Substitutions in a minibinder against a Devosia DUF2188 protein

A tryptophan on a β-strand marked the site studied on this DUF2188 domain-containing protein from an unclassified Devosia. The same surface held an isoleucine, a phenylalanine and several acidic side chains, and the starting design, a minibinder of 86 residues, faced it mainly with helices 3 and 4. All structures and binding outcomes described here came from a structure prediction model, and none was measured.

Target sequence: MWATEAAMQTNWFIIFEARGAWYIDNEGTEFGPFPSKRQAGTEALTIARTFGDKGRRSRVYMPDDHGKHQMIWEGA

Starting design, which served as the first working design: MSLEELAEKIVDAAVEGRPEEALELFEDLLNEVGGAVTAYMILSKVMKKKGFSEIRRKHQPKVIFADSDEEAKELIKELIEELSKQ

The two are predicted to dock like this:
């Protein structure tokens, strides 16, 4: 369940690189370090699905080969 | 000085009503990390720690979906200025 204002309630996962390692930001909570973008992405999807089990929608964003963040998954 | 300490100084300067100092420190952070989105993520972690989660959440989509690094940089400057109005 969501609307335009519910986008502020949608649970975001942002994958990013810093200090030679990969991290996940989930609404200000950091997970990591991960050795690769793929491993950070896999873990972000795992965590996002636990929110979906509780009925909350999530989005996962990951940088593409040019460093621009793309949504790789949205769901509950 | 660590990246987190620098980000703390940025947030502190802004919320204490010194946005020009915060913007100068933000340029230092950009130079250390080489990209606006990465700088934002470090800054935003500190913002959550200091209790500014709503401003963080308001600005995050703007920064993440910016069309360029330069646009993301300008959007983060807007965030810093909004912090200074707290």
């Amino acid at each position: 369940m969501w609307a335009t204002e519910a986008a502020m309630q949608t649970n975001w996962f942002i994958i990013f690189e810093a200090r030679g390692a990969w991290y996940i930001d989930n609404e200000g909570t950091e997970f990591g370090p991960f050795p690769s973008k793929r491993q950070a992405g896999t873990e972000a999807l795992t965590i996002a699905r636990t929110f979906g089990d509780k009925g909350r929608r999530s989005r996962v964003y990951m940088p593409d080969d040019h460093g621009k963040h793309q949504m790789i998954w949205e769901g509950a | 000085m660590s990246l987190e300490e620098l980000a703390e100084k940025i947030v502190d300067a802004a919320v204490e009503g010194r946005p020009e100092e915060a913007l100068e420190l933000f340029e230092d952070l950009l130079n250390e990390v080489g990209g606006a989105v990465t700088a934002y993520m470090i800054l935003s972690k500190v913002m959550k720690k200091k209790g500014f989660s709503e401003i963080r959440r308001k600005h995050q989509p703007k920064v993440i979906f910016a069309d360029s690094d330069e646009e993301a940089k300008e959007l983060i400057k807007e965030l810093i200025e909004e912090l200074s109005k707290q």

Candidate 1. Arg57Trp put a bulky aromatic ring on helix 4 of the binder. The arginine had hydrogen-bonded to the backbone of target Met8 and Thr10 and formed a salt bridge with target Glu27, while lying near the like charge of the target's Arg56. Predicted affinity decreased sharply, and the calculation found no reliable bound arrangement. Tryptophan probably could not replace a guanidinium group that served both a loop backbone and a carboxylate.

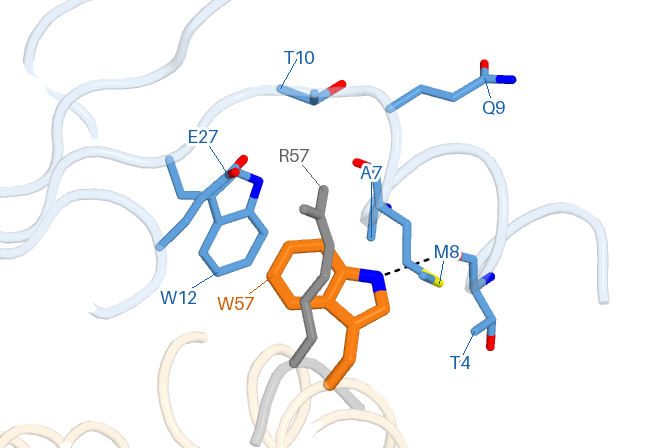
Arg57Trp, with the old side chain in gray, the new one in orange, and target residues including Met8, Thr10, Trp12 and Glu27 in blue. Here and below, any dashes link polar atoms that lie close in one sampled model; some don't hold up in repeat predictions, and the text doesn't count them.

Candidate 2. Met41Asn changed a helix 3 residue that had rested against target Ile14, Phe16 and Asp25. The substitution was computed to be strongly unfavorable. The binder's placement became uncertain, so no contacts could be assigned to the asparagine. A polar amide was plausibly a poor match for the hydrophobic isoleucine and phenylalanine, and asparagine also tends to weaken helices.

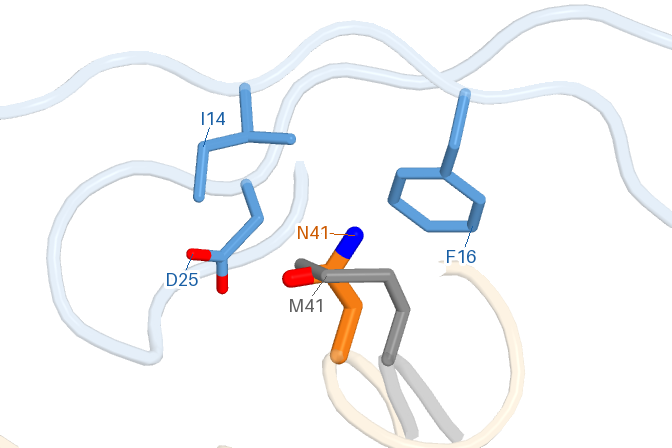
Met41Asn beside target Ile14, Phe16 and Asp25.

Candidate 3. Ile64Ser exchanged a branched hydrocarbon on helix 4, packed against target Ile14 and His69, for a small hydroxyl-bearing side chain. A large predicted loss followed, with no well-defined complex. Serine was probably too short and too polar to cover this part of the target's strands.

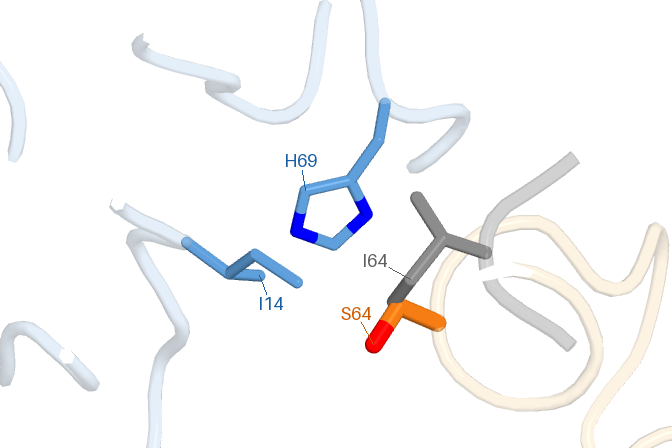
Ile64Ser with target Ile14 and His69.

Candidate 4. Arg57Gly removed the binder side chain that had linked target Glu27 with the backbone of target Met8 and Thr10. The calculation heavily disfavored it and gave no trustworthy binding geometry. Glycine had nothing with which to reach those partners, and its flexibility may also have loosened helix 4.

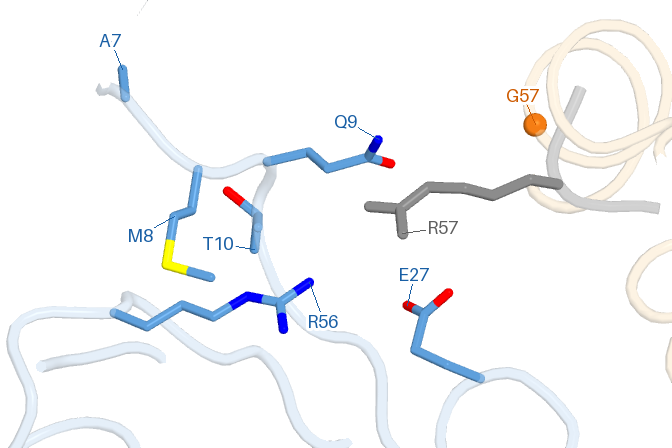
Arg57Gly near target Met8, Gln9, Thr10, Glu27 and Arg56.

Candidate 5. Arg56Gln neutralized the binder's neighboring arginine, which had formed a salt bridge with target Asp25 and lain against target Glu27. The modelled interface deteriorated severely, leaving the glutamine's contacts unresolved. A shorter, uncharged side chain presumably complemented these two carboxylates less well.

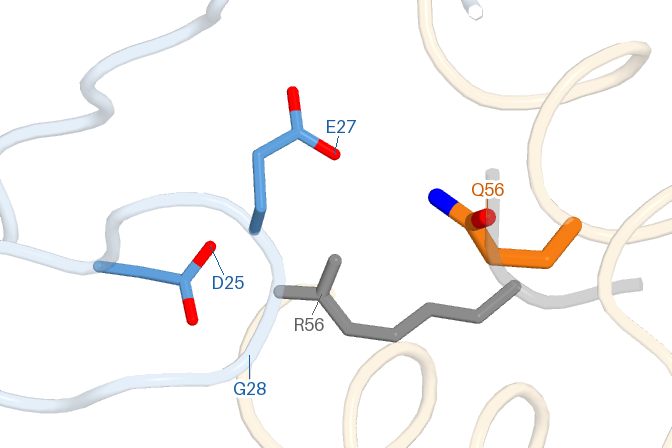
The binder's Arg56Gln with target Asp25, Glu27 and Gly28.

Candidate 6. Arg57Glu reversed the charge of the binder residue that had paired with target Glu27 and sat close to target Arg56. Predicted affinity decreased, and the binder had no dependable position on the target. Glutamate could neither donate the arginine's hydrogen bonds nor form its salt bridge, which likely explained the loss. The decline was smaller than with tryptophan or glycine, however, so attraction to Glu27 alone did not account for the order.

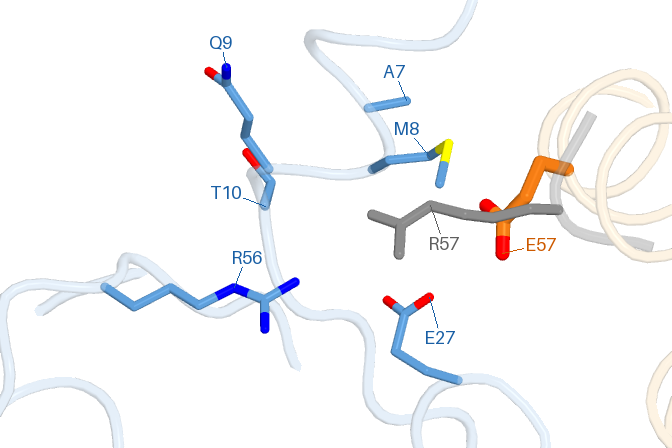
Arg57Glu among target Met8, Thr10, Glu27 and Arg56.

Candidate 7. Gln60Tyr enlarged a helix 4 residue that had only grazed target Ile14 and Asp25. This was computed to be unfavorable. No convincing complex emerged to show why, although a rigid phenol ring may have been harder to accommodate there than a flexible amide.

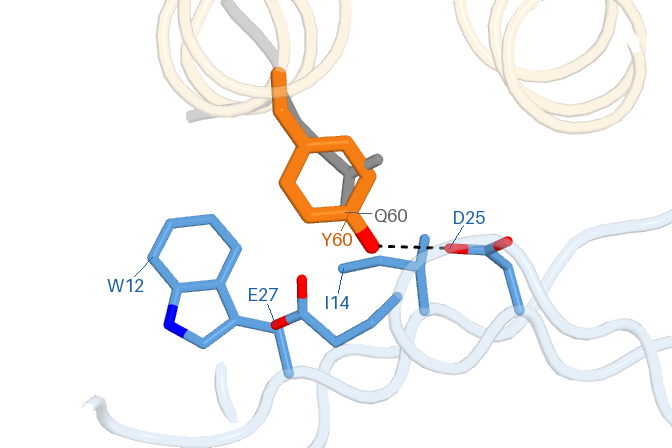
Gln60Tyr with target Trp12, Ile14, Asp25 and Glu27.

Candidate 8. Arg57His placed an imidazole where the binder's arginine had reached target Glu27 and the backbone of target Met8 and Thr10. The result was a predicted loss, milder than for tryptophan or glycine, with the bound orientation again in doubt. Histidine can form hydrogen bonds but is short and mostly neutral. Together, the four replacements suggested that this position relied on arginine's combination of reach, charge and hydrogen-bond donors.

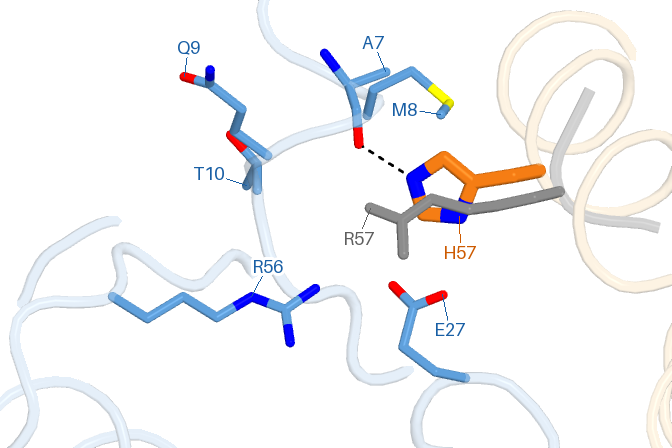
Arg57His alongside target Met8, Gln9, Thr10, Glu27 and Arg56.

Candidate 9. Lys45Ser shortened a helix 3 side chain that had run along target Glu30 and formed a salt bridge with it. The calculation disfavored the change and could not place the binder with confidence. Serine lacked both the length and the charge for that pairing, the likely cause of the decline. The starting sequence was still the working design.

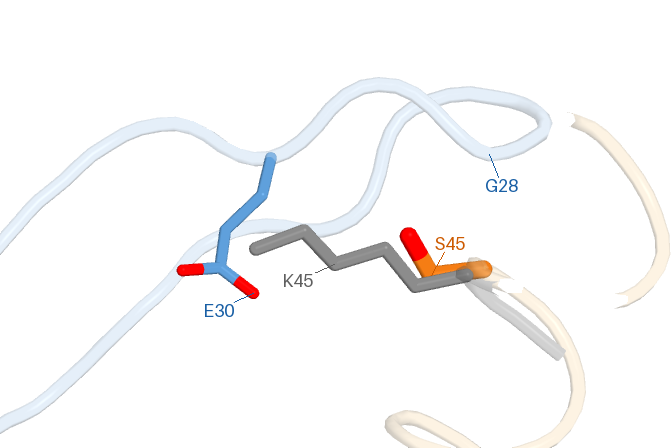
Lys45Ser with target Gly28 and Glu30.

Candidate 10. Pro61Glu replaced a proline within helix 4 that had leaned on target Trp12. Predicted affinity increased, and this candidate became the working design. The glutamate kept the tryptophan contact, binder Gln60 now packed against target Trp12 and Ile14, and binder Arg56 moved its salt bridge from target Asp25 to Glu27. Proline lacks the backbone NH needed for a regular helix, so its removal may have let helix 4 settle more closely on the target.

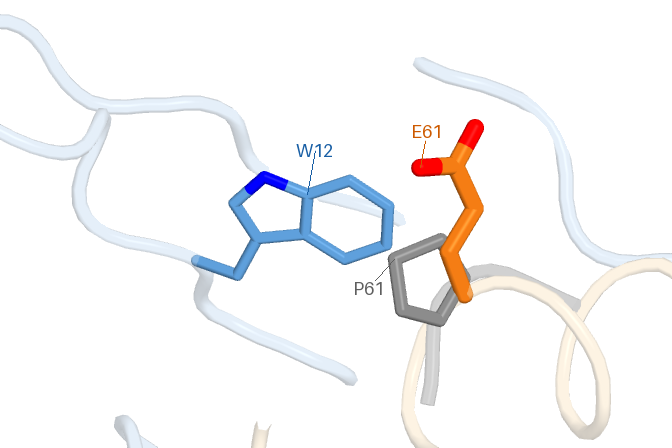
Pro61Glu next to target Trp12.

Candidate 11. Glu61Ala trimmed the binder's new glutamate, which lay against target Trp12, to a methyl group. Predicted affinity was essentially unchanged, and the working design kept Glu61. Alanine also touched the tryptophan, and binder Asp67 gained a backbone hydrogen bond to target Lys68. The carboxylate thus appeared dispensable, supporting the inference that the previous gain came from removing proline.

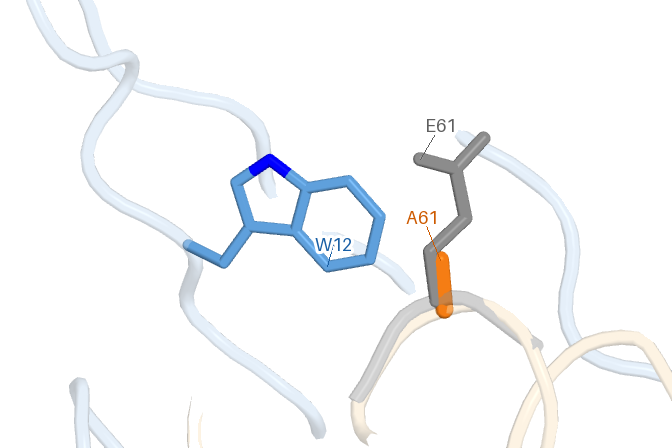
Glu61Ala next to target Trp12.

Candidate 12. Met41Ala cut back the helix 3 methionine that had spanned target Ile14, Phe16 and Asp25. The modelled interface improved, and the substitution was carried forward. Alanine touched only Phe16, but its neighbors gained contacts: binder Val37 with target His69, binder Thr38 with target Phe16, and binder Tyr40 with target Ile14. Binder Lys48 lost its hydrogen bond to the backbone of target Glu27, and binder Gln60 left target Ile14. A small residue probably let more of helix 3 meet the strands. Since asparagine had fared badly, albeit with Pro61 still in the binder, nonpolar character and helix preference seemed to matter along with size.

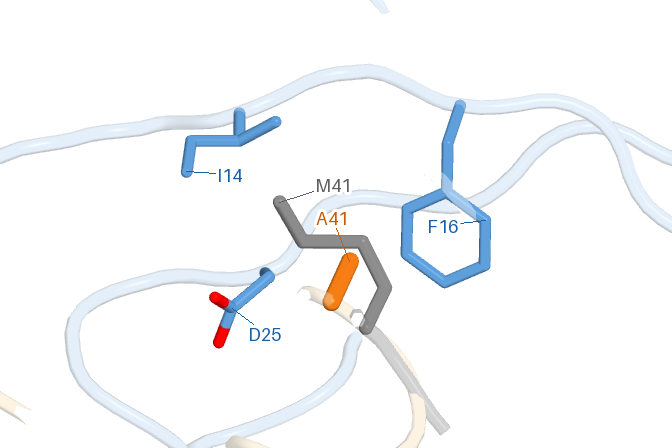
Met41Ala facing target Ile14, Phe16 and Asp25.

Candidate 13. Ala41Pro introduced a ring into helix 3 where the alanine had touched target Phe16. This brought a predicted loss, so Ala41 stayed. Proline contacted target Phe16 and Asp25, and binder Gln60 returned to target Ile14, but the contacts just gained by binder Val37, Thr38 and Tyr40 disappeared. Proline likely distorted the helix enough to undo that neighboring packing.

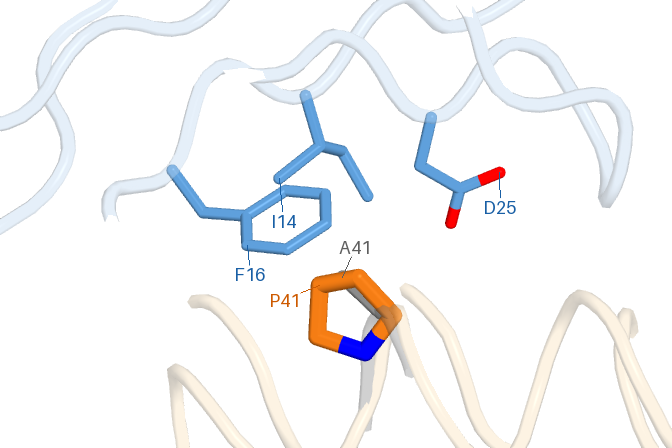
Ala41Pro with target Ile14, Phe16 and Asp25.

Candidate 14. Glu32Tyr altered a helix 2 residue that formed a salt bridge with target Arg19 in the working design. The modelled interface deteriorated, and the glutamate was retained. Tyrosine made no consistent contact with the target, and binder Ile42 came away from target Phe16. The charge pair may therefore have helped hold helix 3 in place as well as contributing its own attraction.

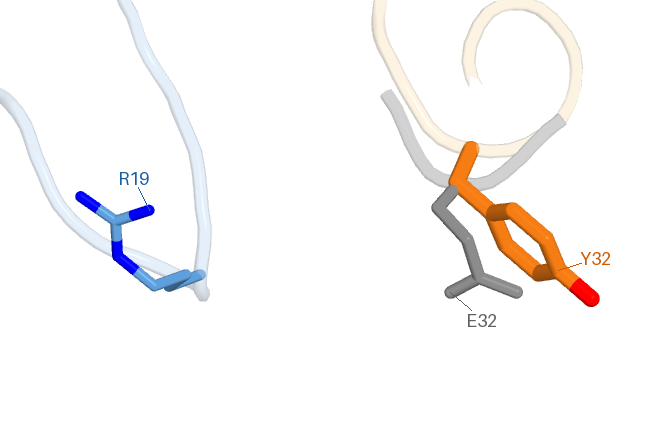
Glu32Tyr with target Arg19.

Candidate 15. Gln60His replaced the helix 4 glutamine, which by now packed against target Trp12 and hydrogen-bonded to target Glu27. Predicted affinity decreased greatly, and the substitution was not kept. Histidine preserved the packing but not the hydrogen bond. Also lost were the salt bridge from binder Glu32 to target Arg19, the hydrogen bond from binder Ser44 to the backbone of target Gly28, and the packing of binder Arg57 against target Glu27. New contacts from binder Ala41 to target Asp25 and from binder Lys48 to the target Glu27 backbone did not compensate. As with tyrosine, a rigid ring seemed a poor substitute for glutamine's flexible amide.

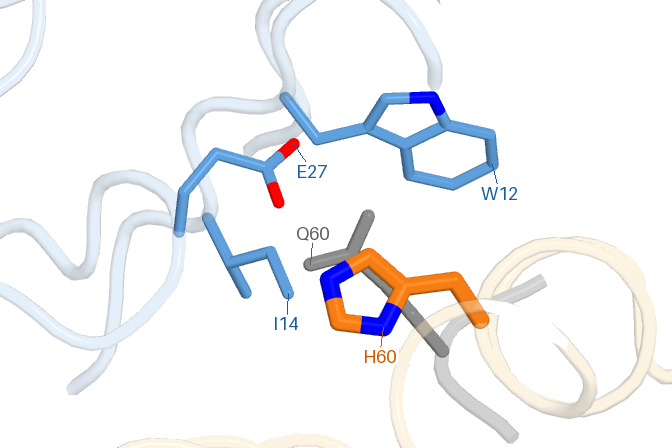
Gln60His among target Trp12, Ile14 and Glu27.

Candidate 16. Thr38Ala took the hydroxyl and the branch off a helix 3 residue that had rested on target Phe16. The calculation favored it, and it joined the working design. Alanine kept the Phe16 contact, binder Ala41 reached target Asp25, and binder Gln60 regained target Ile14 as binder Tyr40 lost it. Alanine suits a helix better than β-branched threonine, and its small nonpolar side chain probably fitted more easily against the aromatic ring.

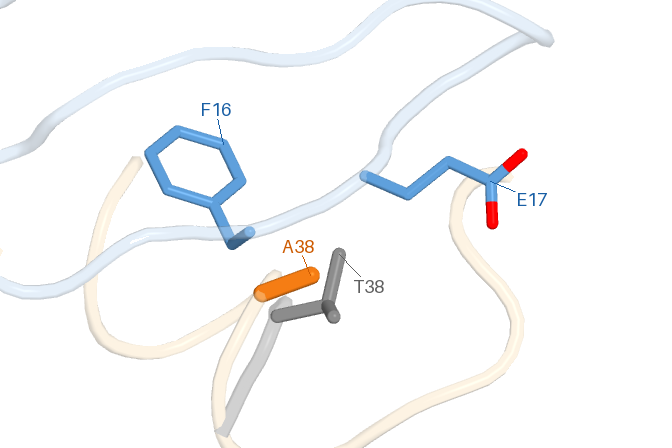
Thr38Ala with target Phe16 and Glu17.

The best design overall was candidate 16, carrying Thr38Ala + Met41Ala + Pro61Glu. It showed a large predicted gain over the starting design, and its interface was modelled with confidence.

Final design: MSLEELAEKIVDAAVEGRPEEALELFEDLLNEVGGAVAAYAILSKVMKKKGFSEIRRKHQEKVIFADSDEEAKELIKELIEELSKQ

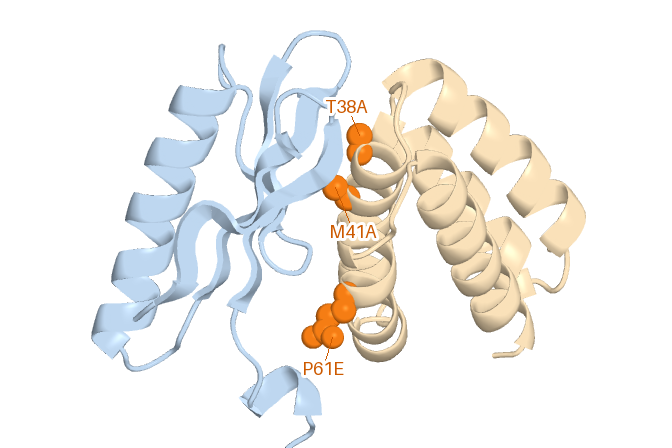
The whole final complex, with the target in pale blue, the binder in pale orange, and the side chains changed by Thr38Ala + Met41Ala + Pro61Glu as orange spheres.

Overall, the predictions favored a binder that laid two regular helices across the target's strands. Against target Phe16, they preferred small, nonpolar, helix-forming residues, with alanine at binder positions 38 and 41. They favored a larger hydrophobic side chain at binder position 64, where isoleucine ended up touching target Trp12, Ile14, Tyr61 and His69. Binder Phe65 also covered target Trp12 and Tyr61, though it was never varied. Binder position 61, beside the tryptophan, accepted glutamate or alanine about equally.

Around this hydrophobic center, the calculation favored matched polar partners: binder Arg56, Arg57 and Gln60 at target Glu27, with Arg57 also bonding to the target Thr10 backbone, binder Lys45 at target Glu30, and binder Glu32 at target Arg19. It disfavored removing those charges and, on the binder, placing proline at 41 or 61, a small polar residue at 41 or 64, or an aromatic ring at 60.